A glutamine on one helix of the target, a bacterial ArsR-family transcriptional regulator, sat at the heart of the site, touched by four residues of a 91-residue starting minibinder. No affinity was measured for any design, and all structures and outcomes here are predictions.

Target sequence: MDYLTENQYSEGNWKEELAILTKALGHPHRVSIIKFLSQRDQKDKCMCKDIVEVLPIAQSTVSQHLKILKESGWIIGEIDGPKVCYCLRDGIIEHYKMLISRL

Starting binder: GPVSDADVDEHLREMRRLYPKLGPDEGRAFIRRQLARERAMNRAANQDDDAIDAFERDQFRFWREVLGPDASDAAVLRAVKLFSRGVVRLA

Predicted starting complex, target first:
Amino acid sequence: MDYLTENQYSEGNWKEELAILTKALGHPHRVSIIKFLSQRDQKDKCMCKDIVEVLPIAQSTVSQHLKILKESGWIIGEIDGPKVCYCLRDGIIEHYKMLISRL
Amino acid sequence: GPVSDADVDEHLREMRRLYPKLGPDEGRAFIRRQLARERAMNRAANQDDDAIDAFERDQFRFWREVLGPDASDAAVLRAVKLFSRGVVRLA
Repeated sequence: MDYLTENQYSEGNWKEELAILTKALGHPHRVSIIKFLSQRDQKDKCMCKDIVEVLPIAQSTVSQHLKILKESGWIIGEIDGPKVCYCLRDGIIEHYKMLISRL
Repeated sequence: GPVSDADVDEHLREMRRLYPKLGPDEGRAFIRRQLARERAMNRAANQDDDAIDAFERDQFRFWREVLGPDASDAAVLRAVKLFSRGVVRLA
């Protein structure tokens, strides 16, 4: 275990969660993906294969960026038959804003 | 799973049918290189944005060279997307 201050332990994991989400958001393509998902209506809040193909980046790069966003908790992945769709985790943008406000 | 030479050759044939200027030895070498990079990125415990960006940059550089200086940015992007889709499938 790294030598963390007692306050870091007593505050739960908000600092670690903020660091994980911030590191995952720290690339312009990932910001673009999050922005794209944030602008969708409730019934279209997910991005499936056909929509991913319109992004102006290489397909394997999209896959790597989506993996990073999923592993950090920004998005969730859903398998729908032969395709994979990605959605913002419910409330994640407001949660991230709340984490930032604790600085 | 392991990727056979036959799978690489299948992807190469598909890409050469769409892009006849792609040399066969050049294309095979590029498929193998980009596949190895994709697998390494998939196995990595930590995110490596430099590796992801270098992978993408090499894709655009390679396809710009194949298609030539008169190709539009949209044509290069289309080739990159089609090629990398096959790499993801093989990885």

Binder helix 2 lay against that glutamine, Q64, and nearby K67. Helix 3 reached target H27, R30, S60 and T61, while helix 4 followed the loop around target P56. Each step was made on the template, the best design so far, and compared with it.

## Step 1: M41L/N42M

With M41L/N42M, the binder was predicted to grip the target far worse. In helix 2, M41 had rested against target Q64 and N42 had hydrogen-bonded to it, and both had backbone hydrogen bonds with target K67. The variant could not be placed reliably, so no new contacts explained the loss, and the starting design remained the template.

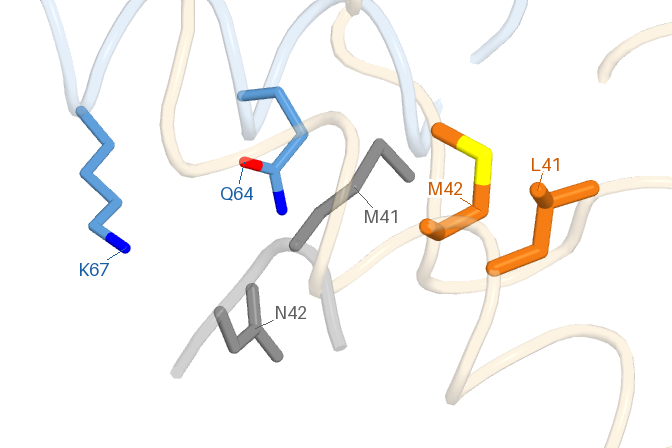
M41L/N42M overlaid on the template pose, with old side chains in gray, new ones in orange, and target Q64 and K67 in blue. Throughout, dashed lines are the polar contacts of just the one model drawn; only those that persist from model to model count as bonds in the text.

## Step 2: E38Q/F55W/E56L/K81A

As modelled, E38Q/F55W/E56L/K81A was a large loss for binding and was dropped. Binder E38 had hydrogen-bonded to target Q64, F55 and E56 had touched target S60 and T61, and K81 had bonded to the backbone of target E53 and L55. Alanine cannot make lysine's side-chain bonds, but with four changes and an uncertain pose, no single cause emerged.

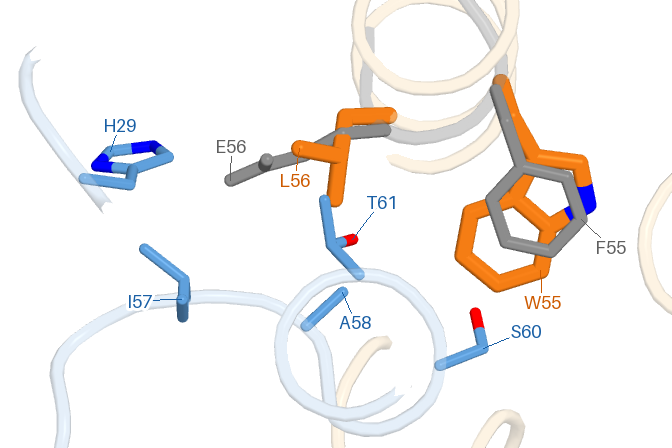
E56L and F55W overlaid on the template pose near target I57, A58, S60 and T61.

## Step 3: E38A/F55A

The computed effect of E38A/F55A was a large decrease in binding, so the template stood. The alanines removed the carboxylate that bonded to target Q64 and the ring that covered target S60. No dependable pose remained, perhaps because helices 2 and 3 each gave up a contact.

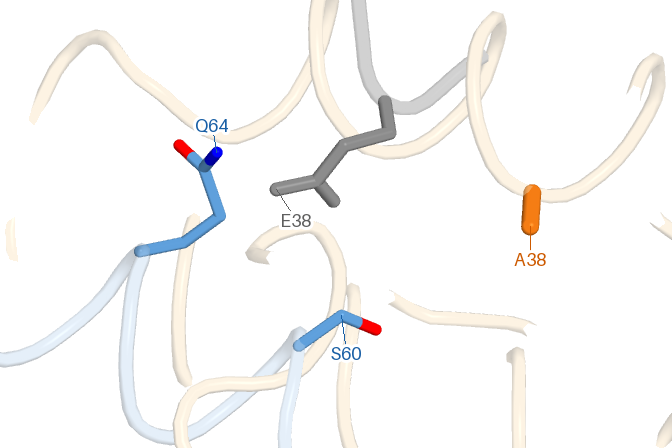
E38A overlaid on the template pose beside target S60 and Q64.

## Step 4: K81W/S84V

After K81W/S84V, the binder was expected to bind much more loosely, and neither helix 4 change was kept. Binder S84 had only grazed target A58, Q59 and S60. The new pose was unresolved, but tryptophan was plausibly a poor substitute for a flexible lysine donating hydrogen bonds to the target's backbone carbonyls.

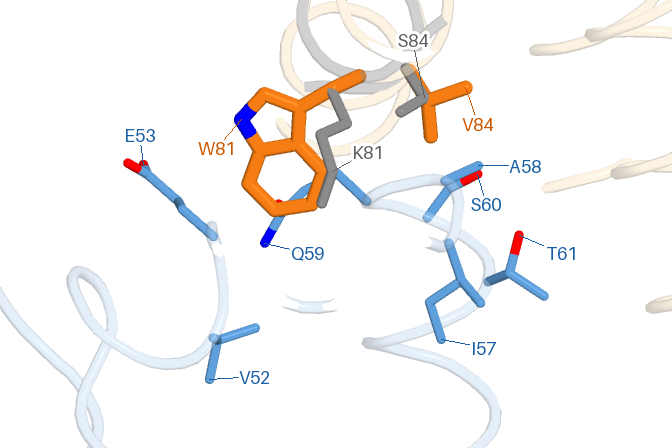
K81W/S84V overlaid on the template pose near target V52, E53 and I57 through T61.

## Step 5: N42T/D49A

With N42T/D49A, the predicted grip was far weaker, and the pair was discarded. Binder D49, in helix 3, had leaned on target H27 and formed a salt bridge with target R30. Alanine erased that charge, and threonine may have been too short to reach target Q64. Without a trustworthy pose, either could have mattered.

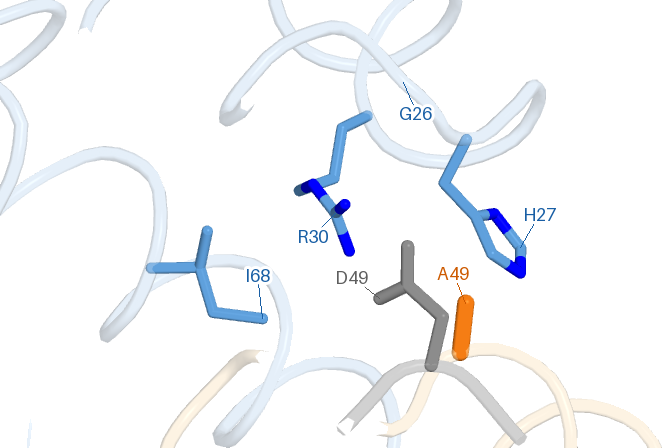
D49A with target G26, H27, R30 and I68.

## Step 6: Q47I/F55Q

Going by the prediction, Q47I/F55Q was a loss for binding, though milder than the earlier ones, and was set aside. Binder loop residue Q47 had touched target K23 and I68 and hydrogen-bonded to the K23 backbone. Isoleucine lacks the amide for that bond, and F55Q removed the ring beside target S60. Where the new side chains settled was unclear.

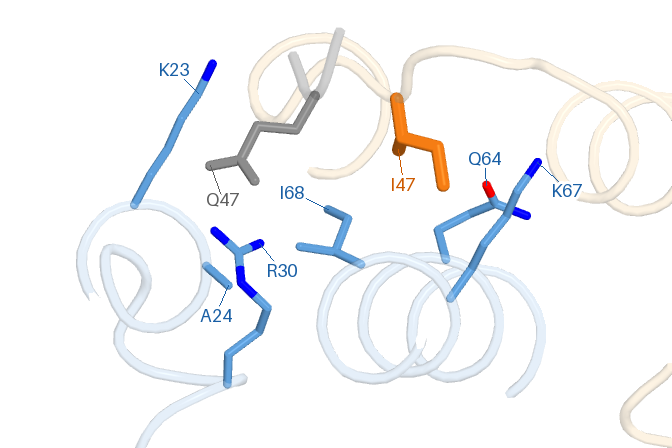
Q47I among target K23, Q64, K67 and I68.

## Step 7: D53Y/F55D

For D53Y/F55D, computed binding showed a steep decrease, leaving the template unchanged. Binder D53 had hydrogen-bonded to target H27. A bulky tyrosine may have disturbed that pairing, while F55D brought a charge toward target S60, but no reliable pose was available to check either idea.

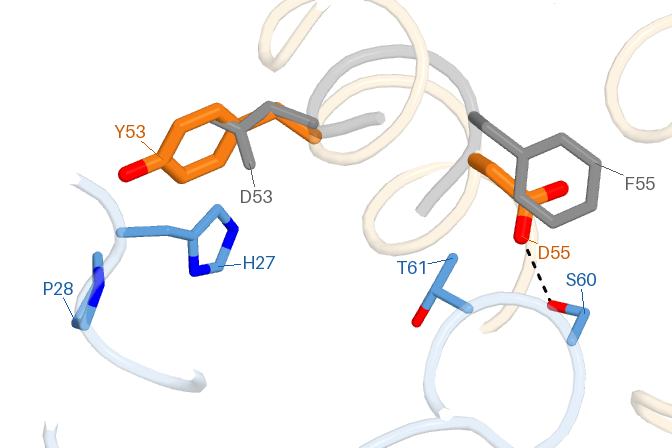
D53Y/F55D with target H27, P28, S60 and T61.

## Step 8: I52L/E56I

After I52L/E56I, the modelled binder held on far more loosely, and the changes were dropped. Both helix 3 residues had touched target T61, and I52 had also met target Q64. Leucine altered the side chain's branching, and isoleucine removed a carboxylate suited to a threonine hydroxyl. The pose was too uncertain to separate these effects.

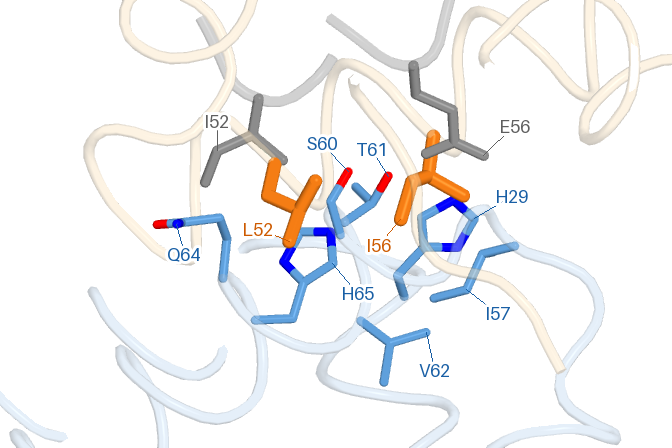
I52L/E56I overlaid on the template pose near target I57, T61, Q64 and H65.

## Step 9: I52A/S84V

With I52A/S84V, the binder was predicted to grip much less well, and the template stayed. No firm pose emerged. Alanine probably left a gap against target T61 and Q64, although S84V, shared with step 4, also removed a hydroxyl near target S60.

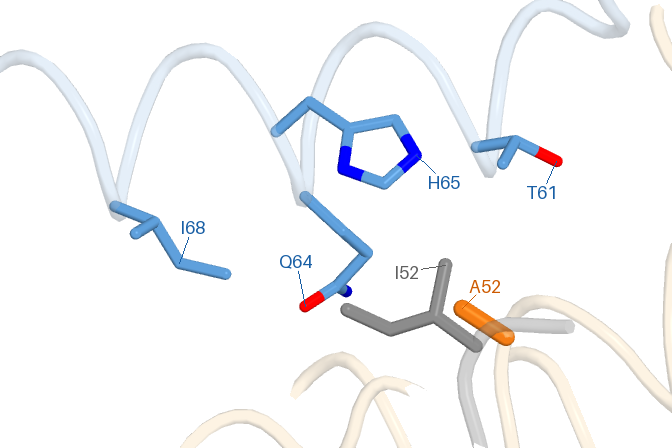
I52A facing target T61, Q64, H65 and I68.

## Step 10: N42Y/D53A

As computed, N42Y/D53A was a heavy loss for binding and was not retained. It replaced two small hydrogen-bonding side chains, the partners of target Q64 and H27, and gave no credible pose. As in step 7, the loss of binder D53 was a possible cause, but it was not isolated.

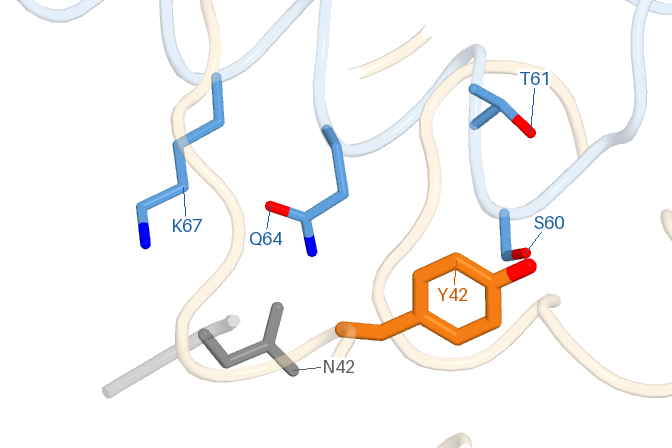
N42Y overlaid on the template pose near target S60, T61, Q64 and K67.

## Step 11: E38H/F55N

The predicted effect of E38H/F55N was an increase in binding, and this variant became the template. H38 preserved the hydrogen bond to target Q64, whereas N55 only brushed target S60 and T61. Elsewhere, binder I52 gained contact with target H65, binder Q59 hydrogen-bonded to target S60, and binder S84 bonded to that serine's backbone.

Removing the ring may have opened target S60 to polar partners. Other small replacements for F55 had accompanied losses, however, so the gain could be credited only to the pair.

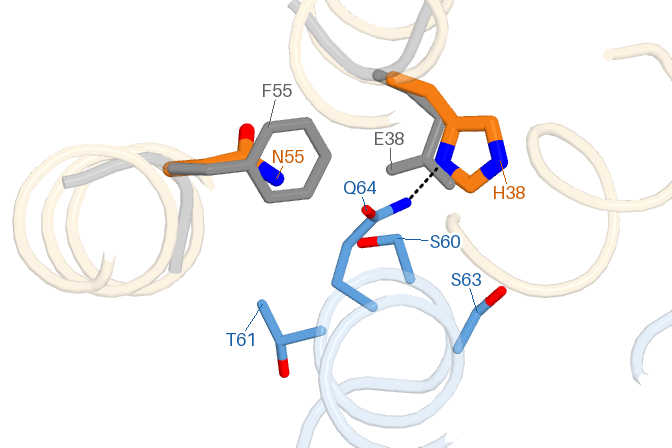
E38H/F55N with target S60, T61, S63 and Q64.

## Step 12: E56T/L77Y/S84Q/R85H

After E56T/L77Y/S84Q/R85H, binding was expected to be far looser, and the step 11 template stood. Binder E56 had rested on target T61, L77 on target P56 and R85 on target Q59, while S84 had bonded to the backbone of target Q59 and S60. Larger residues at 77 and 84 may have crowded helix 4 away, but the variant could not be positioned with confidence.

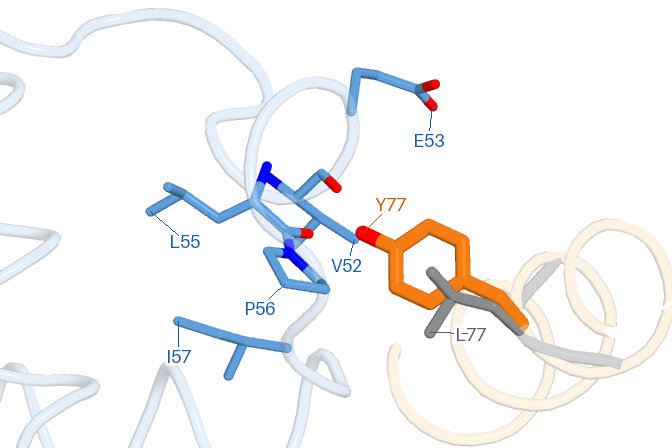
L77Y overlaid on the template pose near target L55, P56 and I57.

## Step 13: N55Q/Q59A

With N55Q/Q59A, the modelled grip was far worse, and the pair was rejected. Binder Q55 reached target T61 more fully than N55 had, but A59 lost the hydrogen bond to target S60. Backbone bonds between binder N42 and target K67, and between binder S84 and target S60, also disappeared. Weaker bonding around that serine was a plausible cause.

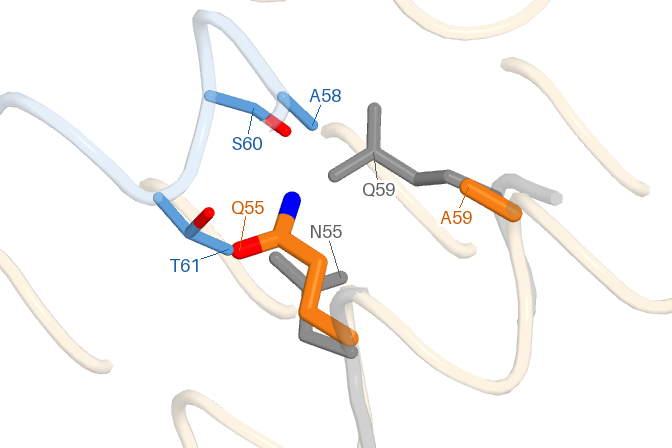
N55Q/Q59A with target A58, S60 and T61.

## Step 14: R43D/Q47V

Going by the prediction, R43D/Q47V was a gain for binding, and both changes entered the template. Binder position 43 made no lasting contact before or after. Q47 had lain against target I68, whereas V47 only skimmed target Q64, K67 and I68.

Elsewhere, binder H38 met target S60, E56 met target I57, and A44 took over from N42 in backbone bonding with target K67. Binder I52 and S84 lost their packing against target T61 and S60, respectively. The changed residues' own contacts did not explain the gain, which may have come from this resettling.

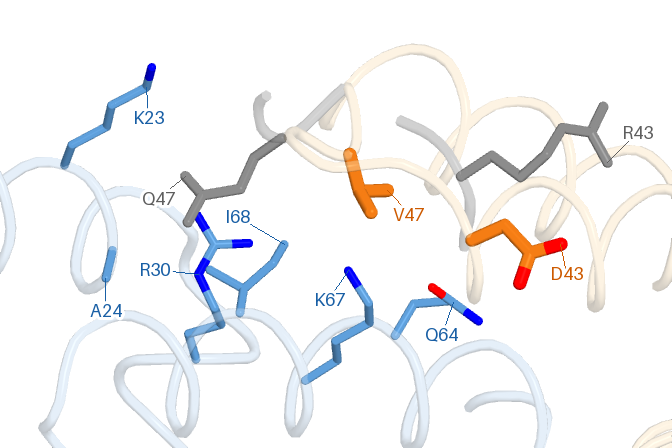
R43D/Q47V with target K23, Q64, K67 and I68.

## Step 15: R39K/E56D

For R39K/E56D, computed binding showed a large decrease, so the step 14 template remained. Binder position 39 had no steady contact in either form. E56 had lain against target I57 and T61, hydrogen-bonding to T61 and the backbone of target A58, and D56 kept none of this. The pose moved, and the bonds from binder H38 to target Q64 and from binder S84 to target S60 were lost. Aspartate, with the same charge but one carbon fewer, probably lacked the reach.

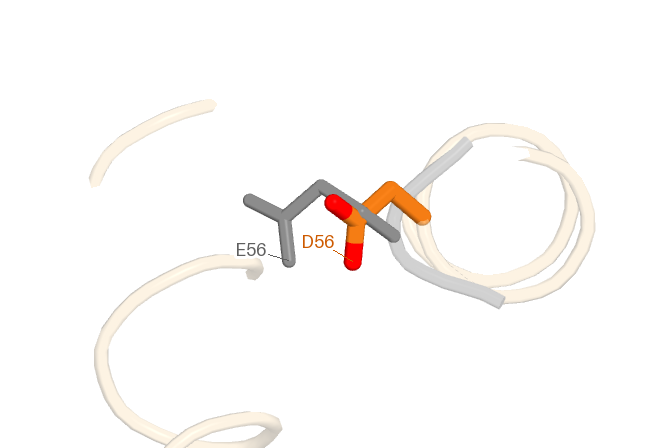
E56D with the old binder overlaid on the new pose and no target residue near enough to draw.

## Step 16: M41L/N42M/N55Q/D70G

After M41L/N42M/N55Q/D70G, the binder was predicted to bind tighter, and all four changes were kept. L41 still rested on target Q64 and added a backbone bond with target K67. M42 traded a hydrogen bond to target Q64 for packing across target S63, Q64 and K67. Position 55, by then out of contact, gained hydrogen bonds to target T61 and Q64, presumably through glutamine's extra length. Loop position 70 still made no steady contact. Binder V47 gained contact with target K23, while I52 left target Q64.

M41L/N42M had fared very badly in step 1, as had N55Q alongside Q59A in step 13, so their value apparently depended on the rest of the binder.

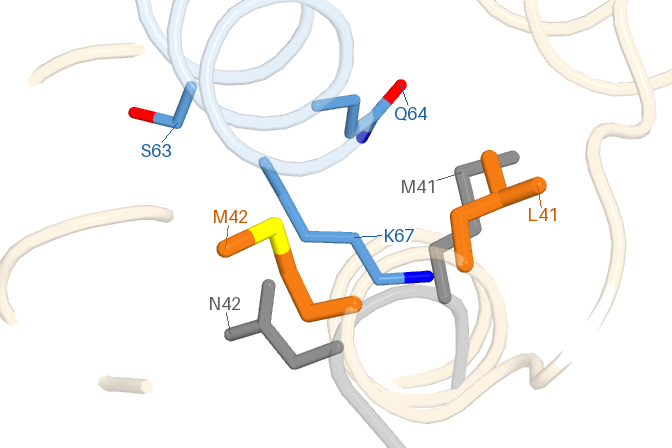
M41L and N42M with target S63, Q64 and K67.

## What the predictions favored

The step 16 design was the best overall, with a confidently modelled interface and far better predicted binding than the start. It carried E38H/M41L/N42M/R43D/Q47V/F55Q/D70G.

Final binder: GPVSDADVDEHLREMRRLYPKLGPDEGRAFIRRQLARHRALMDAANVDDDAIDAQERDQFRFWREVLGPGASDAAVLRAVKLFSRGVVRLA

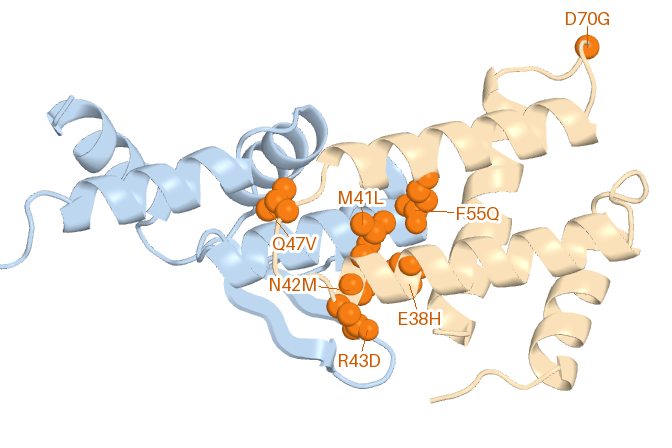
The final complex, with the target in pale blue, the binder in pale orange and side chains that differ from the start as orange spheres.

The predictions favored surrounding target Q64 with hydrogen-bonding side chains at binder positions 38 and 55 and nonpolar ones at 41 and 42, though the nonpolar pair was accepted only after other changes. Target A58, S60 and T61 were best served by long polar residues, binder E56 and Q59. Binder D49 and D53 supplied acids for target R30 and H27, while the branched V47 and I52 covered target K23, I68 and H65.

Along binder helix 4, the favored design kept L77, V80 and V88 for packing, R85 against target Q59, and a lysine at 81 and a small hydroxyl at 84 to bond with the target's backbone.

The predictions argued against shortening binder E56 or making it nonpolar, trimming I52, enlarging S84, or stripping the polar groups from D49, D53, Q59 or K81. Every step combined changes, so each of these single-position preferences remained an inference.